Recognition of a helical surface on a family 9 glycosyltransferase

A tryptophan stood among the leucines and isoleucines of a surface helix, with arginines and lysines close by. This site belonged to the target, a glycosyltransferase family 9 protein from Enterobacteriaceae, and its partner was a three-helix minibinder of 83 residues. All structures were computer models, and the effects on binding were predicted from them rather than measured.

Target sequence: MKVLIIRRDNIGDLILTTPLIATIARETGTQVDLLVNTYNKPVLDNNPHVGKVFLYSKLHHRSKGTSALSVLWQRLKTIIDLRRARYDVAIVAKERWDKRPLQWAKLAGAKKIIAIGNDCPPEVTDALPESTQNEHLVKLLARLAEPLGITAEPGPLELYVRPEERAAIKQKIHLPDDGLPVYGLQISSRRPEQRW

Starting binder: NLKDEFIEIIKEVFEMVVEEYAEDIDDPEEVEKEAEKFVEAVEEEFDKNGDPDDEDAFFEVFLDADGKLEAFLLLFAEPDDDN

In silico complex, binder last:
């Protein structure tokens, strides 16, 4: 089974989607491909459950030399690559479907489209009801796996930072040894809410 | 047929780009005309080398035209800085 997850929103929204990615990958025994709309896809870096990552590039984040036709070409190439992948399922990973992510799911040529909405258009083959309360987003998104026959509880948020990446950042910010002034140590101390 | 499906995909993507970048496009009618020329070029290339019922053959027409498409875009596009 080949699964595409579409999550175009901000960094936090993609982090909140990582339990769904992990659940689907573990239950299907395959990596999950994603379409994200941010150049800062680092949320997905090193994640063993993630296969291919497709980028929804925005013109405003490129040099002013980028033309509308260059964007057209990039999007056509992305759609061709998505269709060549032969996805069985595209998941609109959002608390309620939105026009643009659904358009991408359709253009990707997936056999099934899963989304949340009481008013989903006919392109959505597996529509789930909207939440009637302020539900935890991780739990709400976990329901998107139900049409796949997956009933496992969502796991934790998953971010993967390699030790060399962690060490490189520590070196770049020049964390001093114990001989630094007390103010230097307090610069390195975290806010109380970051203790865990 | 599959050729017609892909022509409609191209048109839909064009509309999506114009809609999202309307403020950054100086002359939308010129962009529309050039997109129509691109669609015609794809149709001609597909008629020469494609199979309208084979999606993989259609993708190979696009892949073989990658250099031709790049040259076509350069006729009215700025230098590509996407390495």
């Amino acid at each position: 089974m080949k699964v595409l997850i579409i999550r175009r929103d901000n960094i936090g929204d993609l982090i909140l989607t990582t339990p769904l990615i992990a659940t689907i990958a573990r239950e299907t025994g395959t990596q999950v491909d994603l379409l994200v709309n941010t150049y800062n896809k680092p949320v997905l870096d090193n994640n063993p459950h993630v296969g291919k990552v497709f980028l929804y590039s925005k013109l405003h984040h490129r040099s002013k030399g980028t033309s509308a036709l260059s964007v057209l070409w990039q999007r056509l190439k992305t759609i061709i690559d998505l269709r060549r992948a032969r996805y069985d399922v595209a998941i609109v990973a959002k608390e309620r479907w939105d026009k643009r992510p659904l358009q991408w799911a359709k253009l990707a040529g997936a056999k099934k489209i899963i989304a949340i909405g009481n008013d989903c258009p006919p392109e959505v083959t597996d529509a789930l009801p909207e939440s009637t309360q302020n539900e935890h987003l991780v739990k709400l998104l976990a329901r998107l796996a139900e049409p796949l026959g997956i009933t496992a509880e969502p796991g934790p948020l998953e971010l993967y930072v390699r030790p060399e990446e962690r060490a490189a950042i520590k070196q770049k910010i020049h964390l001093p040894d114990d001989g630094l002034p007390v103010y230097g140590l307090q610069i390195s101390s975290r806010r109380p809410e970051q203790r865990w | 047929n599959l050729k017609d499906e892909f022509i409609e995909i191209i048109k839909e993507v064009f509309e999506m780009v114009v809609e999202e970048y309307a403020e950054d496009i100086d002359d939308p009618e010129e962009v529309e005309k050039e997109a129509e020329k691109f669609v015609e070029a794809v149709e001609e290339e597909f008629d020469k080398n494609g199979d309208p019922d084979d999606e993989d053959a259609f993708f190979e027409v696009f892949l073989d035209a990658d250099g031709k498409l790049e040259a076509f875009l350069l006729l009215f596009a700025e230098p590509d800085d996407d390495n």

The binder's first helix lay across target Leu72, Leu76 and Leu107 and paired its glutamates with target arginines. Its third helix covered target Leu69, Trp73 and Ile80. Each trial made changes to the best binder so far, called the baseline, and was judged against it.

1. Val13→Lys, Phe14→Tyr and Glu55→Met gave a far poorer predicted binder, and the starting design remained the baseline. Binder Val13 had rested against target Leu72, Arg75 and Leu76, while Glu55 had formed salt bridges with target Arg83 and Arg86. The variant could not be placed reliably, so burial of a positive charge and loss of those bridges were only possible explanations.

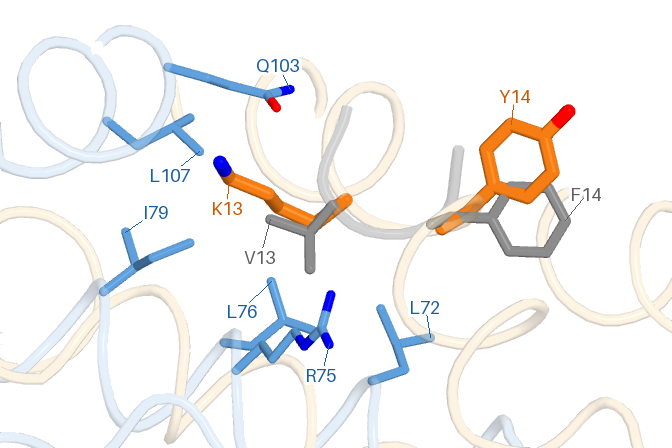
Val13→Lys and Phe14→Tyr are overlaid on the earlier pose near target Leu72, Arg75 and Leu76, with old side chains gray, new ones orange and target residues blue. The close-ups each come from a single predicted structure, whose polar contacts are dashed; some don't hold up in repeat predictions, and the text doesn't count them.

2. Asp66→Ile was computed to be favorable and entered the baseline. Both side chains lay against target Trp73 from the binder's third helix. Isoleucine probably suited the indole ring because it offered a hydrocarbon surface, without the cost of stripping water from a carboxylate.

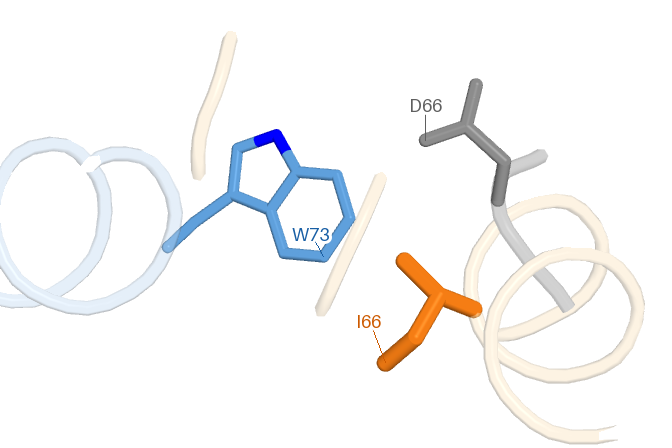
Asp66→Ile is shown beside target Trp73.

3. With Phe14→Gln, Glu34→Val and Glu70→Gln, predicted affinity was much higher, and all three were carried forward. Neither glutamate had engaged the target appreciably. Now Val34, in the binder's second helix, met target Leu69 and Leu72, while Gln70, in the third, lay against target Leu69 and Trp73 and hydrogen-bonded to the latter. Binder position 14 still only grazed target Leu72. Fuller coverage of the nonpolar patch was the likely benefit, although no change was tested alone.

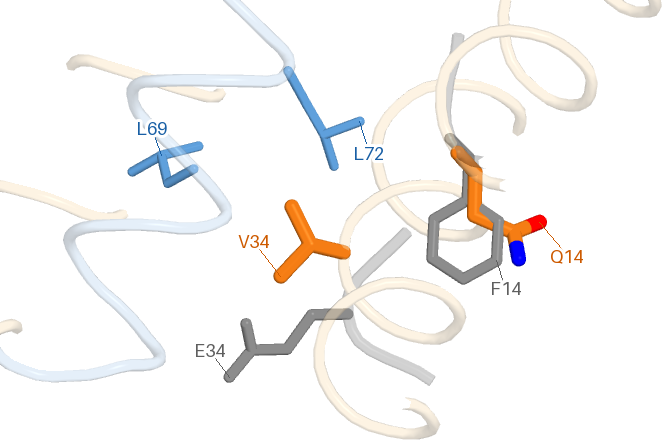
Glu34→Val and Phe14→Gln are shown with target Leu69 and Leu72.

4. The variant with Val13→Thr and Ile25→Gly was predicted to bind worse. Threonine kept valine's contacts with target Arg75 and Leu76 and added Ile79, but brought a hydroxyl into largely nonpolar surroundings. Binder loop position 25 had no lasting contact in either form. Either a poorly satisfied hydroxyl or a looser loop could have been responsible.

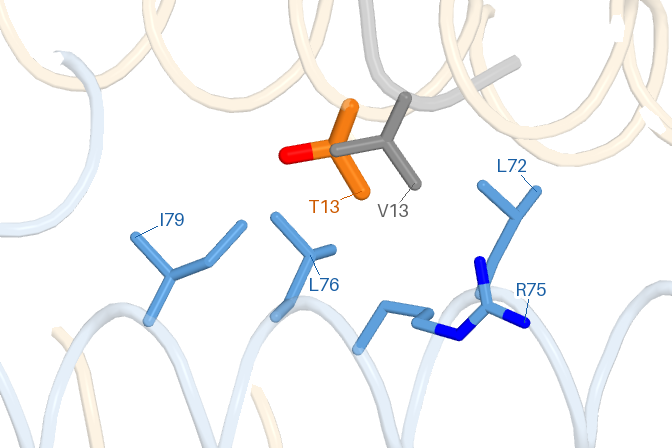
Val13→Thr appears among target Leu72, Arg75, Leu76 and Ile79.

5. Glu20→Asp together with Ile66→Tyr was computed to be unfavorable. The shorter acid retained the hydrogen bond to target Tyr56 and the salt bridges to Arg75 and Arg100, but no longer lay along Arg100. The new tyrosine stayed on target Trp73 while exchanging Leu76 for Leu69. Packing may have suffered at either position.

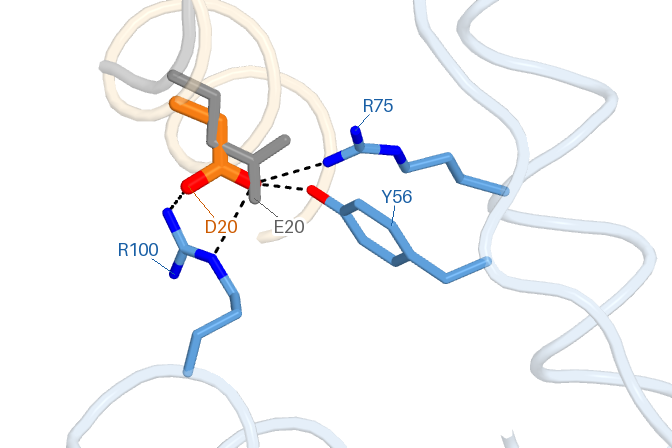
Glu20→Asp is shown with target Tyr56, Arg75 and Arg100.

6. After Met16→Trp, Phe38→Met and Phe59→Asp, predicted affinity was much lower. The tryptophan added target Tyr56 to the former partners of binder Met16. However, binder position 38 lost target Leu69 and Trp73, and position 59 gave up target Ile80 and Arg83 while gaining a salt bridge to Arg86. Binder Glu20 also lost target Arg100. The new contacts apparently could not repay these losses.

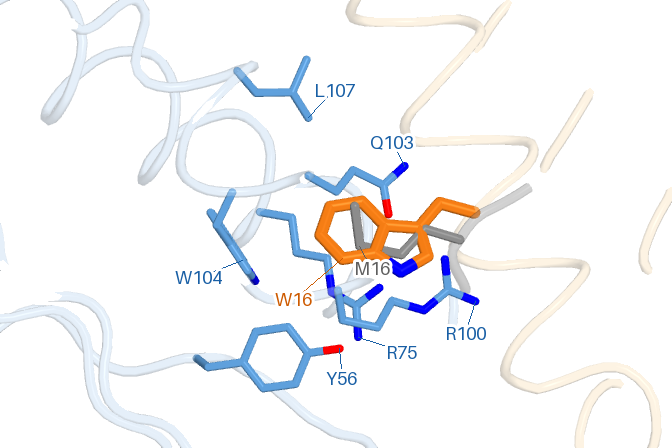
Met16→Trp appears with target Tyr56, Arg75, Arg100, Gln103 and Trp104.

7. Glu12→Gln, Tyr21→Leu and Asp56→Gln made a poorer predicted binder. Binder position 12 kept its hydrogen bond to target Gln103, but leucine lost the tyrosine's packing against the target loop at Lys58 and Leu59. Binder Gln56 traded a salt bridge with target Arg86 for packing on Arg84 and Arg86 and a hydrogen bond to the Arg83 backbone. Lost loop contact or lost charge pairing may have mattered.

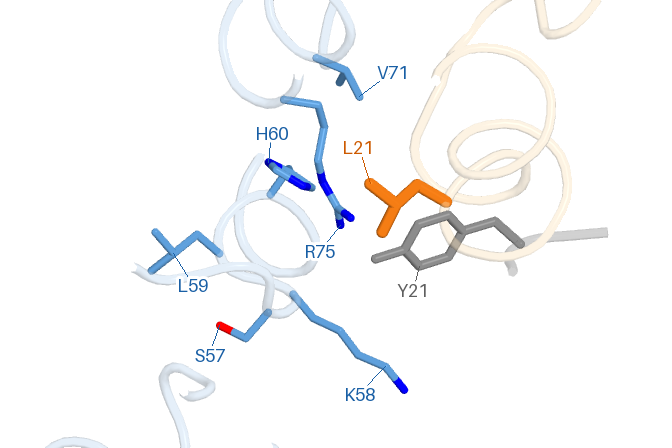
Tyr21→Leu is shown near target Lys58, Leu59, Val71 and Arg75.

8. Leu63→Gly and Leu74→Ala were computed to be strongly unfavorable. These third-helix leucines had covered separate spots on the target, the first Lys77 and Ile80 and the second Leu69. Their small replacements left almost none of that packing, and glycine may also have destabilized the helix.

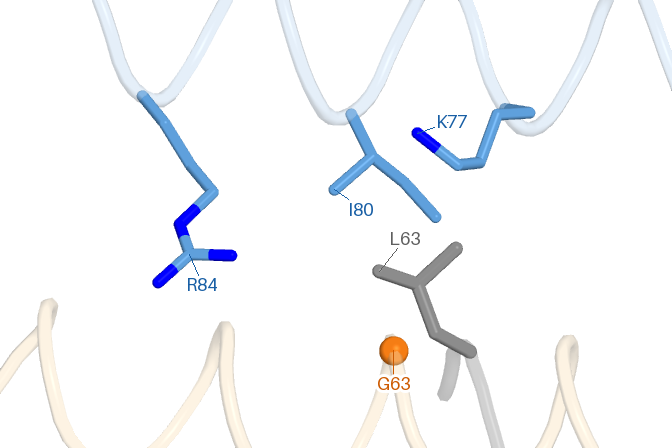
Leu63→Gly appears with target Lys77, Ile80 and Arg84.

9. With Ala35→Glu alone, predicted affinity was lower. This second-helix position only brushed target Leu72 before and after, and the contacts did not explain the result.

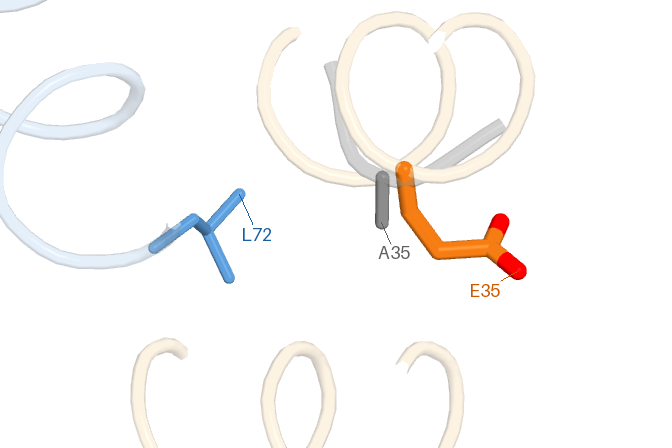
Ala35→Glu is shown near target Leu72.

10. A binder bearing Asp27→Glu, Glu55→Lys and Phe59→Gly was predicted to bind far worse. The lysine gave up a salt bridge to target Arg86 and put a positive charge near Arg83. Glycine removed the ring that had rested on target Ile80, Arg83 and Arg84, whereas binder loop position 27 had little contact to lose. Repulsion and lost packing plausibly acted together.

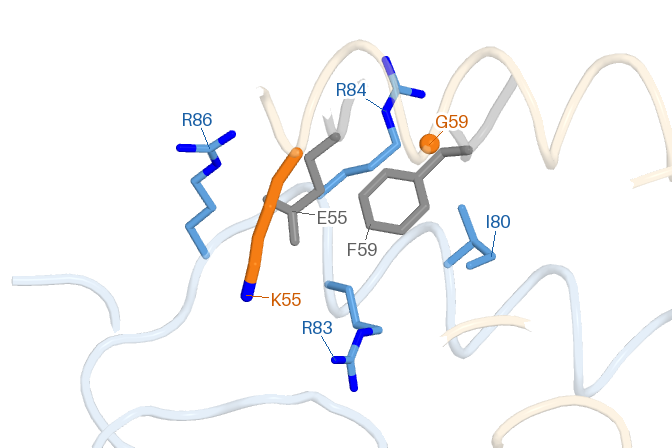
Phe59→Gly and Glu55→Lys appear with target Ile80, Arg83, Arg84 and Arg86.

11. Tyr21→Phe and Leu63→Ile left predicted affinity about the same and were not adopted. Phenylalanine kept target Leu59 but lost Lys58, and isoleucine kept target Ile80 but lost Lys77. Preserving the nonpolar contacts seemed sufficient, with little need for the tyrosine hydroxyl.

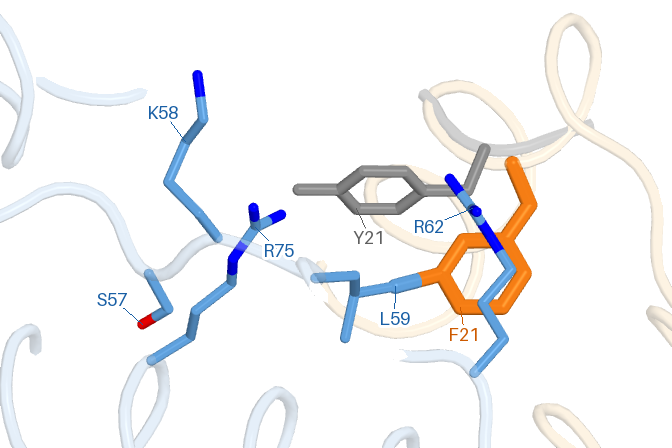
Tyr21→Phe is shown near target Ser57, Lys58 and Leu59.

12. Asp24→Glu with Phe59→Trp yielded a poorer predicted binder. The longer acid reached from the binder's loop to target His60, and tryptophan met target Ile80, Arg83 and Arg84, as phenylalanine had. The contacts offered no clear cause, though the larger ring may have fitted less comfortably.

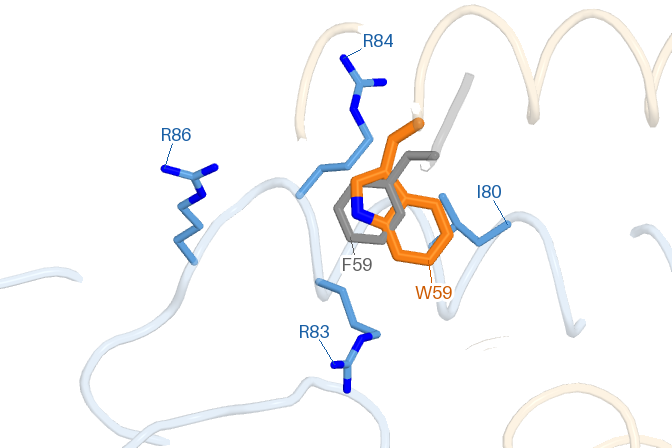
Phe59→Trp appears with target Ile80, Arg83, Arg84 and Arg86.

13. Met16→Leu, Glu20→Pro and Tyr21→Pro were computed to be highly unfavorable. The original residues had engaged a broad stretch of the target, including Tyr56, Leu59, Arg75, Arg100 and Trp104. No dependable arrangement of the complex emerged for the variant. Proline lacks both a charge and a backbone amide hydrogen, so the changes probably disturbed the end of the first helix besides removing its Glu20 salt bridges.

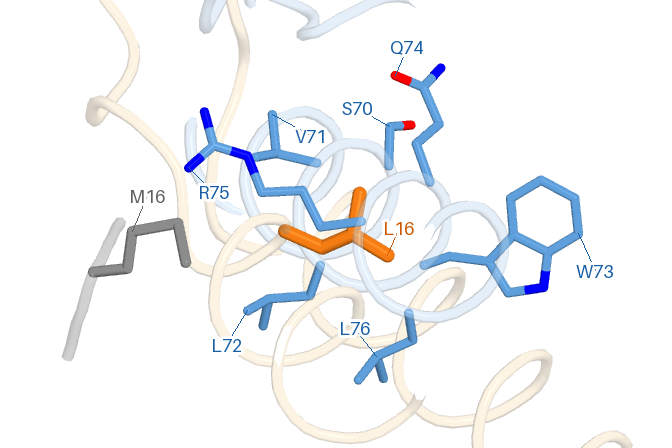
Met16→Leu is overlaid on the earlier pose, with target Ser70 through Leu76 drawn.

14. Under Glu20→Asp, Asp24→Asn and Phe59→Thr, predicted affinity was lower. Binder Asp20 again kept its polar bonds but lost packing against target Arg100, and the asparagine only skimmed target His60. Threonine still met target Ile80 and Arg84, hydrogen-bonding to the latter, but lost Arg83. The shortened side chains may have covered the arginines too sparsely.

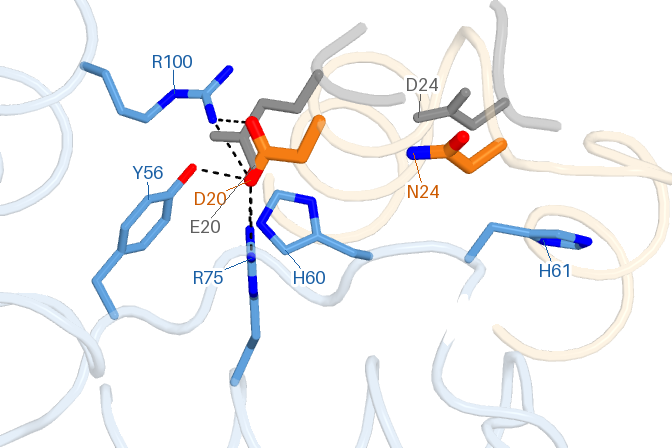
Glu20→Asp and Asp24→Asn are shown with target Tyr56, His60, Arg75 and Arg100.

15. Glu20→Trp, Phe62→Met and Gln70→Arg produced a much poorer predicted binder. In the baseline, the glutamate had bonded to target Tyr56, Arg75 and Arg100, the phenylalanine had touched target Ile80, and the glutamine had hydrogen-bonded to target Trp73. The variant's position was too uncertain to assign contacts. Removing an acid and adding an arginine presumably suited this basic surface badly.

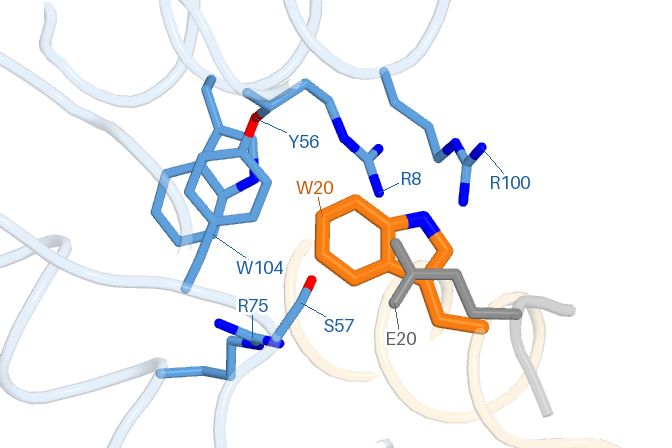
Glu20→Trp appears with target Tyr56, Arg75, Arg100 and Trp104.

16. The variant with Asp26→Leu and Ala77→Asp was predicted to bind better and became the baseline. Binder Asp26, in the loop after the first helix, had scarcely reached target Lys64. Leucine instead settled against target Thr66, Ser67, Ala68 and Val71, and binder Val31 gained contact with target Ala68. Binder position 77 made no persistent contact either way, so the leucine was the likelier contributor, though it was not tested separately.

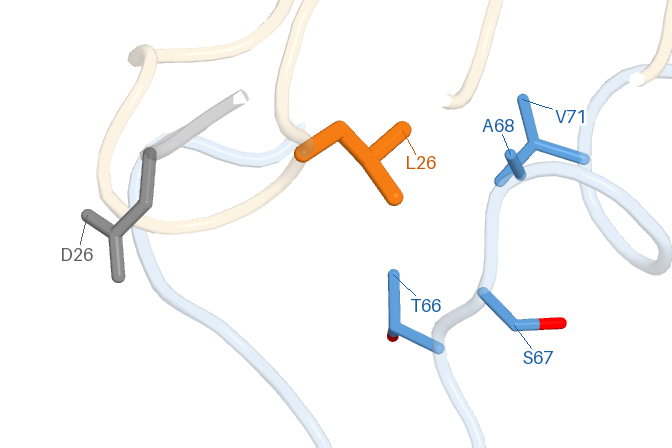
Asp26→Leu is shown with target Thr66, Ser67, Ala68 and Val71, the old binder overlaid on the new pose.

17. Phe59→Leu was computed to be roughly neutral, and the baseline kept phenylalanine. Leucine stayed against target Arg83 and Arg84 but lost Ile80, while binder Glu55 gained a salt bridge to target Arg83. An aromatic ring thus appeared dispensable if a nonpolar side chain of moderate size lay along the arginines.

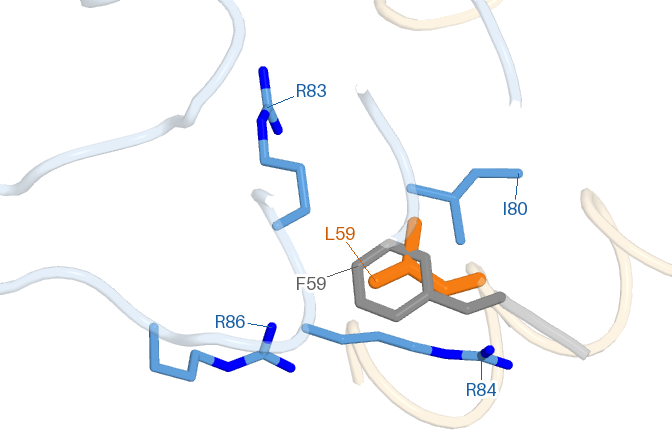
Phe59→Leu appears with target Ile80, Arg83, Arg84 and Arg86.

18. With Ile9→Leu, Val13→Ile and Glu19→Asp, predicted affinity was far lower. Binder position 9 exchanged target Leu107 for Leu76, position 13 added target Ile79, and the shorter acid kept its salt bridge to target Arg100 but lost Lys99. Binder Phe6 also lost target Ile80 and Arg83, and binder Ile10 lost target Leu76. Although chemically conservative, the changes together seemed to unsettle the fit of the first helix.

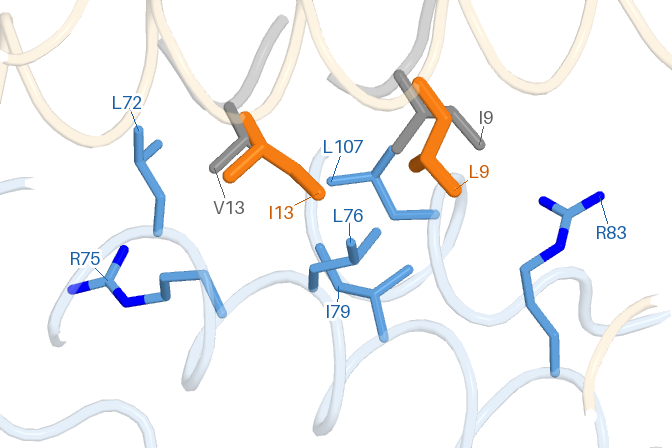
Val13→Ile and Ile9→Leu are shown with target Arg75, Leu76, Ile79 and Leu107.

The best design came from trial 16 and was predicted to bind far better than the starting binder. It carried Phe14→Gln, Asp26→Leu, Glu34→Val, Asp66→Ile, Glu70→Gln and Ala77→Asp.

Final binder: NLKDEFIEIIKEVQEMVVEEYAEDILDPEEVEKVAEKFVEAVEEEFDKNGDPDDEDAFFEVFLDAIGKLQAFLLLFDEPDDDN

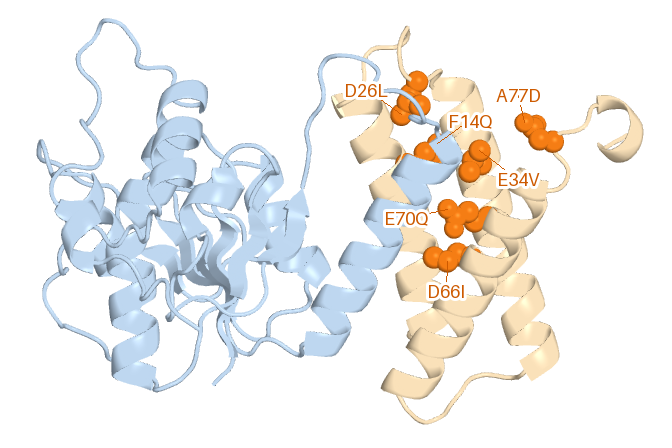
The final complex is shown with the target pale blue, the binder pale orange and side chains that differ from the start as orange spheres.

The predictions favored uncharged side chains over the target's nonpolar helix face and acids toward its basic rim. On the face, this meant isoleucine at binder position 66 against target Trp73, the only gain traced to a single change. Grouped changes supported binder Gln70 at the same ring, Val34 on target Leu69 and Leu72, and Leu26 by target Ala68. Nonpolar bulk also appeared useful at binder positions 38, 63 and 74, as did a ring at 21, phenylalanine or leucine at 59, and the original shapes of Ile9, Val13 and Met16.

At the rim, the favored designs kept binder Glu19 and Glu20 toward target Lys99, Arg100 and Arg75, and binder Glu55 and Asp56 toward target Arg86. Mostly through combined changes, the predictions argued against shortening the first-helix acids, bringing positive charge near the target's arginines, placing charges on the nonpolar face, and putting glycine or proline into the contacting helices.